A helical surface that mixes hydrocarbon with charge poses a double problem: a partner must cover the nonpolar side chains while compensating any polar groups from which it strips water. The target here, the CSON011531 protein of Culicoides (possibly a single domain of it), presents such a surface, with valines and leucines lying among histidine, threonine, serine and residues of either charge.

The target sequence is: MSFKPDVHELVLAKTVDLVLERIETSCNADPNYQLTSRDLLELHSLLGVVTFRALEILDSSVIRYYTCENRAPIIWVEGIQNKPYLFYAGCNNCPCPSFKFNVKQHKTQFTCKHNLASRVAIALKKELIIEVSLPEYKKFLLQIEQSAEET

The starting design, a minibinder of 90 residues, is: DEEEEEEEEEIEFAFRFNLLILSLIRVVSKEDLSGVKEVVKEMKDFKKAAKEKNFELKTNEKERFSKLLKYLMKSASPELRKAIFKELNK

The two are predicted to dock like this:
Amino acid sequence: MSFKPDVHELVLAKTVDLVLERIETSCNADPNYQLTSRDLLELHSLLGVVTFRALEILDSSVIRYYTCENRAPIIWVEGIQNKPYLFYAGCNNCPCPSFKFNVKQHKTQFTCKHNLASRVAIALKKELIIEVSLPEYKKFLLQIEQSAEET
Amino acid sequence: DEEEEEEEEEIEFAFRFNLLILSLIRVVSKEDLSGVKEVVKEMKDFKKAAKEKNFELKTNEKERFSKLLKYLMKSASPELRKAIFKELNK
């Protein structure tokens, strides 16, 4: 953990937000919108090969967006061997090994494919929104906390 | 305050570089001949300003930018490529 975020990381985060916002605006204007070569080049130029890995997730599985009243939404992304990865929407975090090693430890990646896939899905309105009861929401919170402790 | 000014300049240069990348991609992807002059001027201005202020891109940023430029030039139409080279040689 660092007291100050890296300036390049902060700037990169803002730039990625701009790209995703443009994609979302385009999608709102055209319900048949699909990612263009420009969208892919912008994301890949900023984020590298993780972009293509995130798109593979979007092509192969459905990203779930769990809501409960006014509480923070939880993202569910399919992982390896039917184990899901859960994290808060809007946070650059994920319990996957790539996030731990490449993002937090070695700082060679801004984010992982799971987190990026969730953000692209939301921009394209492709997430499956599921409202859950408070007890079910609390079970998800426990899973998120357990994943943080294991790392 | 000297440390704060240096950090602020680094933020500005990093953001300016990212915006330059997006502008280059837009001009080539949209075949925007009218935008060529402006984006090439900004590329030259950025390079000059970065050198004067000792701003350095990270190694991976330089590599990705170089690869992006090669791809964009291969992808550009002959007319767009000619316009870009003309502006670069001014």

All structures and outcomes are computed, with each verdict resting on a predicted interface rather than an experiment.

Helix 1 of the binder supplies most of the starting interface. Its E7, I11, A14 and F15 cover target V7, V11 and L18, while its E10 and N18 hydrogen-bond to target H8 and T15, respectively. Farther along, binder L22, I25, R26 and S29 lie over target V19, R38, L41 and E42. A binder loop meets target D6 and H8, and helix 3 reaches target H8, L41 and S45. Each mutant is made from, and compared with, the best design so far, called the parent. Replacements are always in the binder.

The first mutant combines R26K and S29T in helix 1, and the modelled interface improves. Both positions rest against target R38 before and after, while binder E10 loses its hydrogen bond to target H8. Lysine keeps the positive charge and threonine adds a methyl group that may fit more snugly, but the contacts offer no clear explanation, and neither replacement can be credited alone. Both are carried forward.

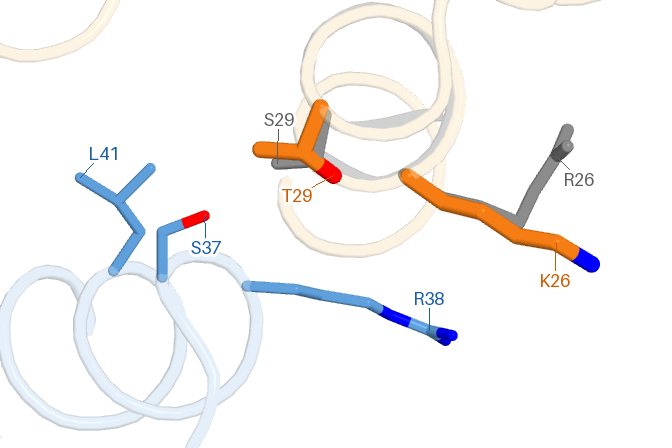
R26K and S29T beside target S37, R38 and L41, with old side chains in gray, new ones in orange and target residues in blue. Dashes in these pictures mark polar contacts in a single prediction; the discussion ignores those that don't recur across predictions.

With F15W, in helix 1, the modelled interface deteriorates sharply. The parent's phenylalanine lies against target V11 and L18, whereas the mutant cannot be placed on the target with confidence. Tryptophan is also aromatic and largely nonpolar, so the likely difficulty is the bulk or shape of its double ring. F15 stays.

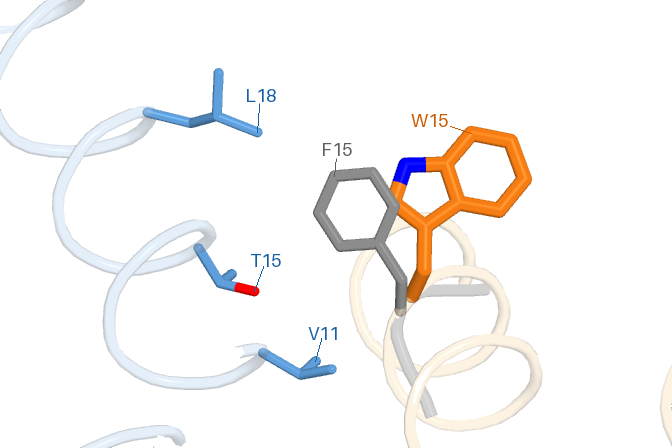
F15W laid onto the parent's pose, near target V11, T15 and L18.

Pairing L19Q in helix 1 with Y71K in helix 3 also brings a large deterioration. In the parent, binder L19 only grazes target L18, and binder Y71 leans on target L41; the mutant has no reliable docking. Exchanging a leucine and an aromatic ring for an amide and a charge may remove useful nonpolar surface or disturb the binder's own fold. The effects cannot be separated, and both replacements are dropped.

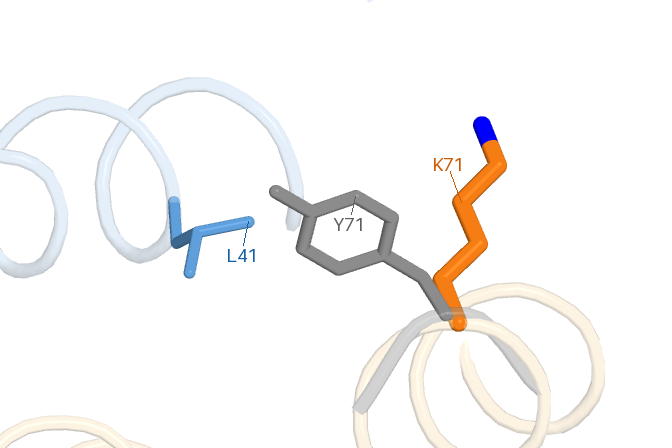
Y71K superimposed on the parent's pose, with target L41.

The next mutant carries L22K and T29W, both in helix 1, and its modelled interface deteriorates greatly. Binder L22 had spanned target V19 and E42, and T29 had touched target R38, but now no dependable arrangement emerges. Lysine could in principle pair with E42, yet it would also bring charge next to the valine. That cost, the size of the tryptophan, or both may be responsible. The parent is retained.

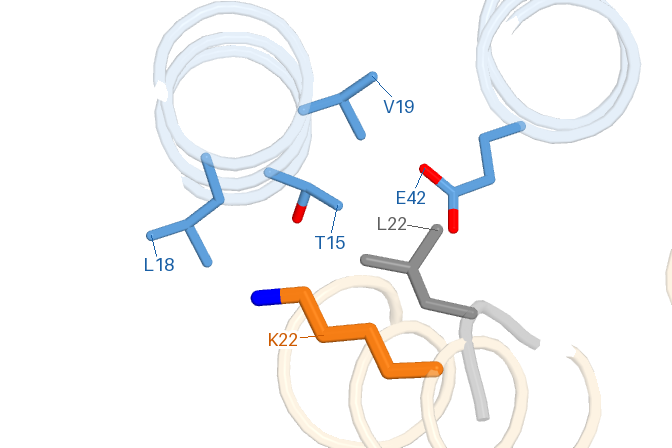
L22K on the parent's pose, among target T15, L18, V19 and E42.

When L22E is made alone, the modelled interface again deteriorates severely. The leucine's packing against target V19 and E42 gives way to an uncertain placement. A carboxylate here would face both a nonpolar side chain and another acid, which suggests why leucine suits the position better. L22 is kept.

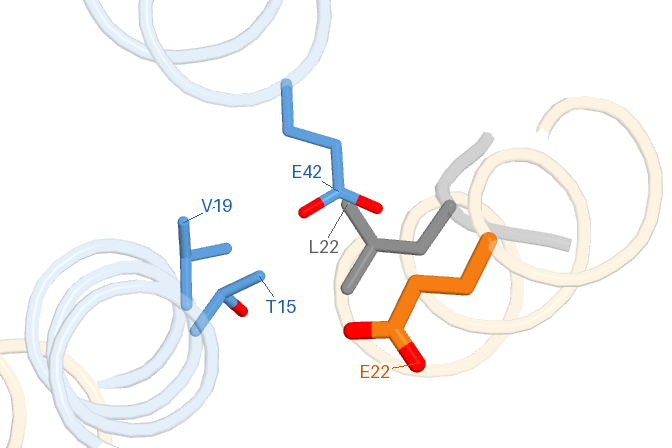
L22E overlaid on the parent's pose, facing target T15, V19 and E42.

K58R, in the binder's loop, improves the modelled interface greatly. Arginine lies against target H8, as the parent's lysine does, and binder F15 gains a contact with target K14. The flat guanidinium group preserves the positive charge and may offer the histidine ring a broader surface, although the visible changes are modest for so large a gain. This mutant becomes the parent.

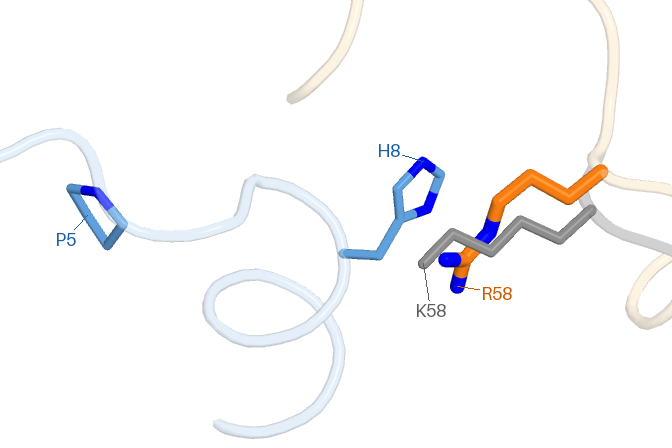
K58R with target P5 and H8.

Introducing F15H and N18D together in helix 1 causes a steep deterioration. The parent's F15 covers target V11, K14 and L18, and its N18 touches and hydrogen-bonds to target T15. The mutant finds no convincing position. A more polar ring and a new negative charge could each be costly to remove from water, but this pair does not apportion the blame. Neither is adopted.

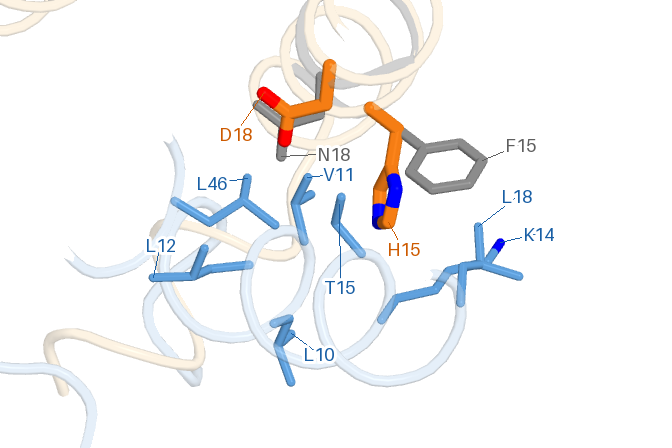
F15H and N18D laid onto the parent's pose, with target residues including V11, K14, T15 and L18.

R58E reverses the charge at the loop position, and the modelled interface deteriorates drastically. Where arginine rested on target H8, glutamate leaves the complex poorly defined. Target D6, which forms a salt bridge with binder K58 in the starting design, plausibly repels the new acid. A preference for positive charge would fit lysine, arginine and glutamate alike. R58 remains.

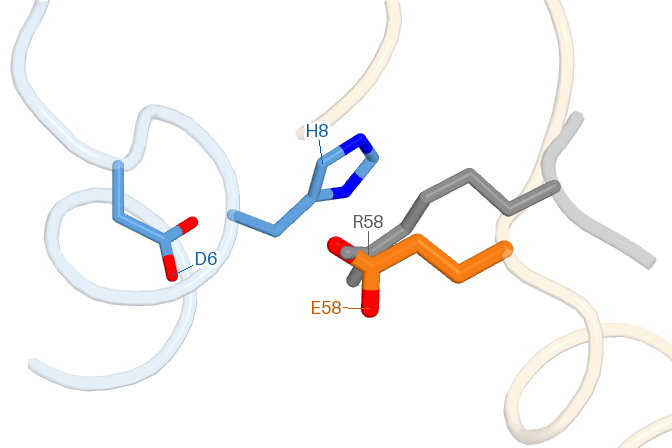
R58E near target D6 and H8.

F15L leaves the modelled interface essentially unchanged. Leucine keeps the contact with target V11 but gives up those with K14 and L18. Taken with the tryptophan and histidine mutants, this suggests that a moderately sized nonpolar group over V11 matters more than aromaticity. With no gain, the parent keeps its phenylalanine.

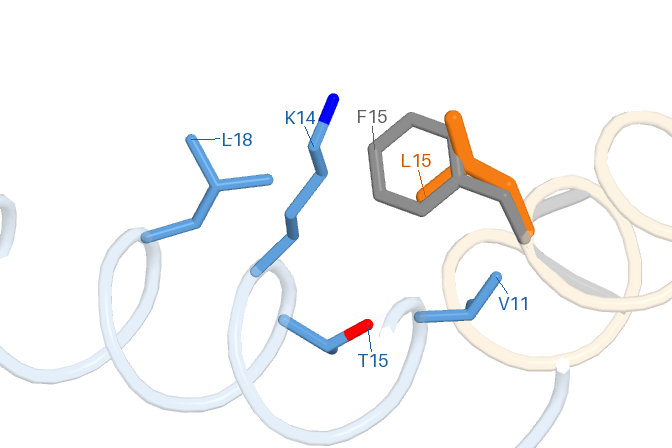
F15L beside target V11, K14, T15 and L18.

On its own, N18D makes the modelled interface deteriorate sharply. Asparagine hydrogen-bonds to target T15, while the aspartate mutant has no trustworthy binding geometry. The two side chains are nearly the same shape, but aspartate is charged and lacks the amide's hydrogen-bond donor, a probable handicap amid the target's valines and leucines. This replacement is enough to account for the earlier loss alongside F15H, though it does not show that histidine is harmless. N18 is retained.

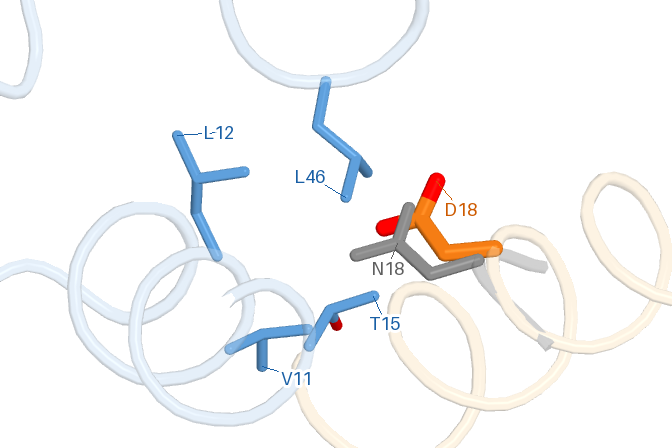
N18D on the parent's pose, surrounded by target V11, L12, T15 and L46.

Shortening an acid early in helix 1, through E7D, makes no appreciable difference. The parent's glutamate only brushes target P5 and V7, whereas aspartate forms a salt bridge with target K4. An ion pair at the rim probably earns little because water already solvates both partners well. The replacement is not taken up.

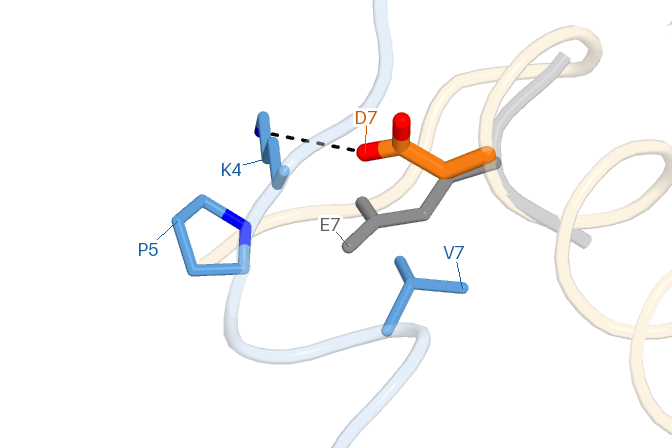
E7D with target K4, P5 and V7.

A mutant bearing I25R in helix 1 and R64V in helix 3 shows a severe deterioration. In the parent, I25 nestles among target R38, L41 and E42, and R64 hydrogen-bonds to the backbone of target S45. The mutant's placement is unreliable. The new arginine may crowd or repel R38, and a valine side chain cannot supply the hydrogen bond, so either replacement could be at fault. Both are discarded.

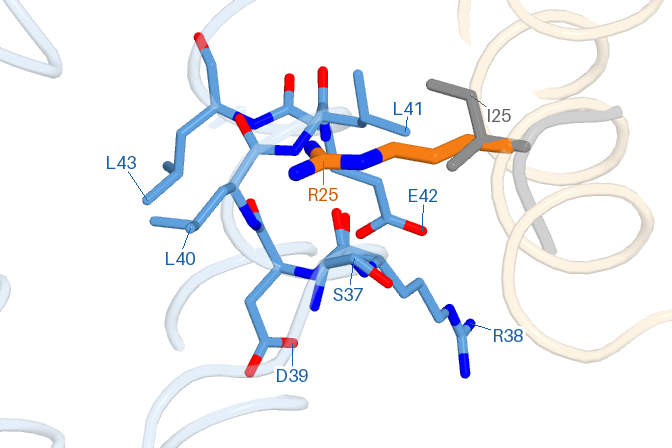
I25R superimposed on the parent's pose, with target residues including R38, L41 and E42.

With T29W in helix 1 and Y71I in helix 3, the modelled interface deteriorates greatly. Tryptophan extends the threonine's contact with target R38 to T36 and S37, and binder N18 picks up target L46, but isoleucine scarcely reaches target L41, which the tyrosine had covered. Added contacts are thus no guarantee of improvement. Uncovering L41 and accommodating tryptophan are both plausible costs, since each echoes an earlier unfavorable pair, but neither is isolated. The parent stands.

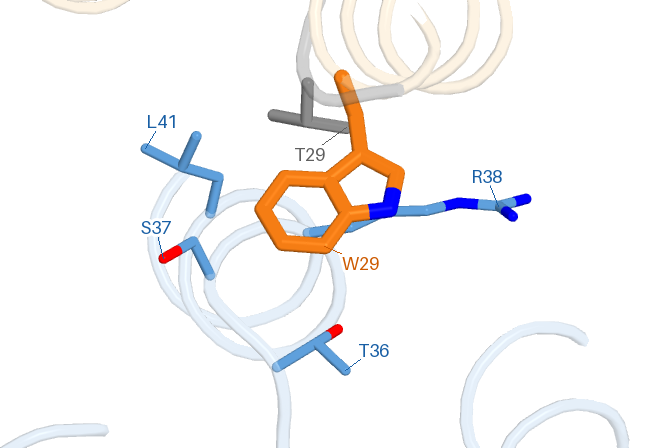
T29W against target T36, S37, R38 and L41.

After E61T, in helix 3, the modelled interface holds level. Glutamate's hydrogen bond to target H8 disappears, and threonine makes no lasting contact with the target. The bond appears dispensable, perhaps because binder R58 also attends to that histidine. E61 stays in the parent.

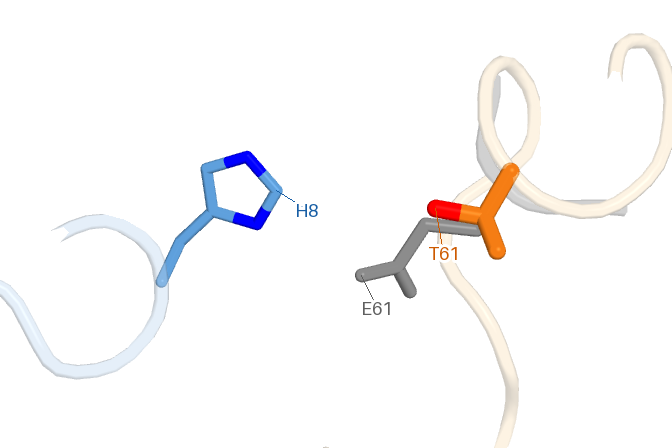
E61T and target H8.

E7I and A14L, made together in helix 1, improve the modelled interface. Isoleucine only skims target V7, much as glutamate did. Leucine, however, reaches target V7, H8 and V11, where alanine met V11 alone, and binder L68 gains a contact with target S45. Fuller nonpolar packing at position 14 is an attractive explanation, although a contribution from E7I cannot be excluded. Both pass into the new parent.

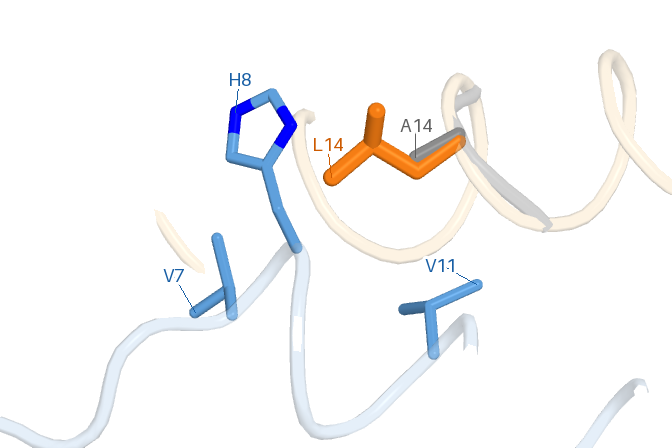
A14L beside target V7, H8 and V11.

The charge reversals E5K in helix 1 and K70E in helix 3 leave the modelled interface about where it was. Neither position engages the target consistently, before or after, which fits the lack of effect. They are not carried forward.

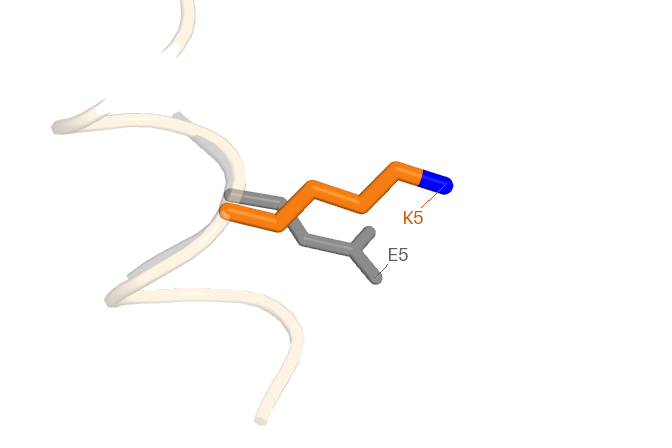
E5K, with no target residue close enough to be drawn.

The best design overall carries E7I, A14L, R26K, S29T and K58R, and its modelled interface is confidently predicted and greatly improved over the start.

Its sequence is: DEEEEEIEEEIEFLFRFNLLILSLIKVVTKEDLSGVKEVVKEMKDFKKAAKEKNFELRTNEKERFSKLLKYLMKSASPELRKAIFKELNK

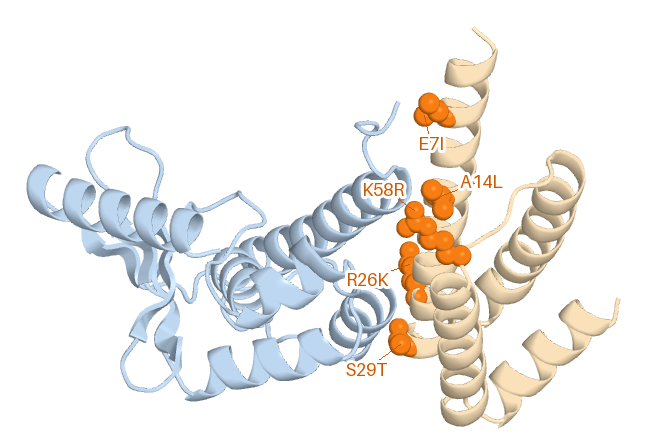
The whole final complex, with the target in pale blue, the binder in pale orange and side chains that differ from the start as orange spheres.

For this target, the predictions favor a nonpolar helical face interrupted by a neutral amide. Binder I11, L14 and F15 cover the patch around target V7 and V11, with leucine also acceptable at position 15; N18 hydrogen-bonds to target T15; and L22 covers target V19. In the loop, arginine is preferred at position 58, where in the final design it lies against target H8 and forms a salt bridge with target D6. Binder I25 and Y71 over target L41, K26 and T29 beside target R38, and R64 at the backbone of target S45 are worth preserving, though the evidence comes only from paired replacements. Polar contacts from binder positions 7 and 61 seem to add little. The predictions argue against tryptophan at position 15 and acids at 18, 22 or 58, and, less certainly, against positive charge at 22, 25 or 71 and tryptophan at 29.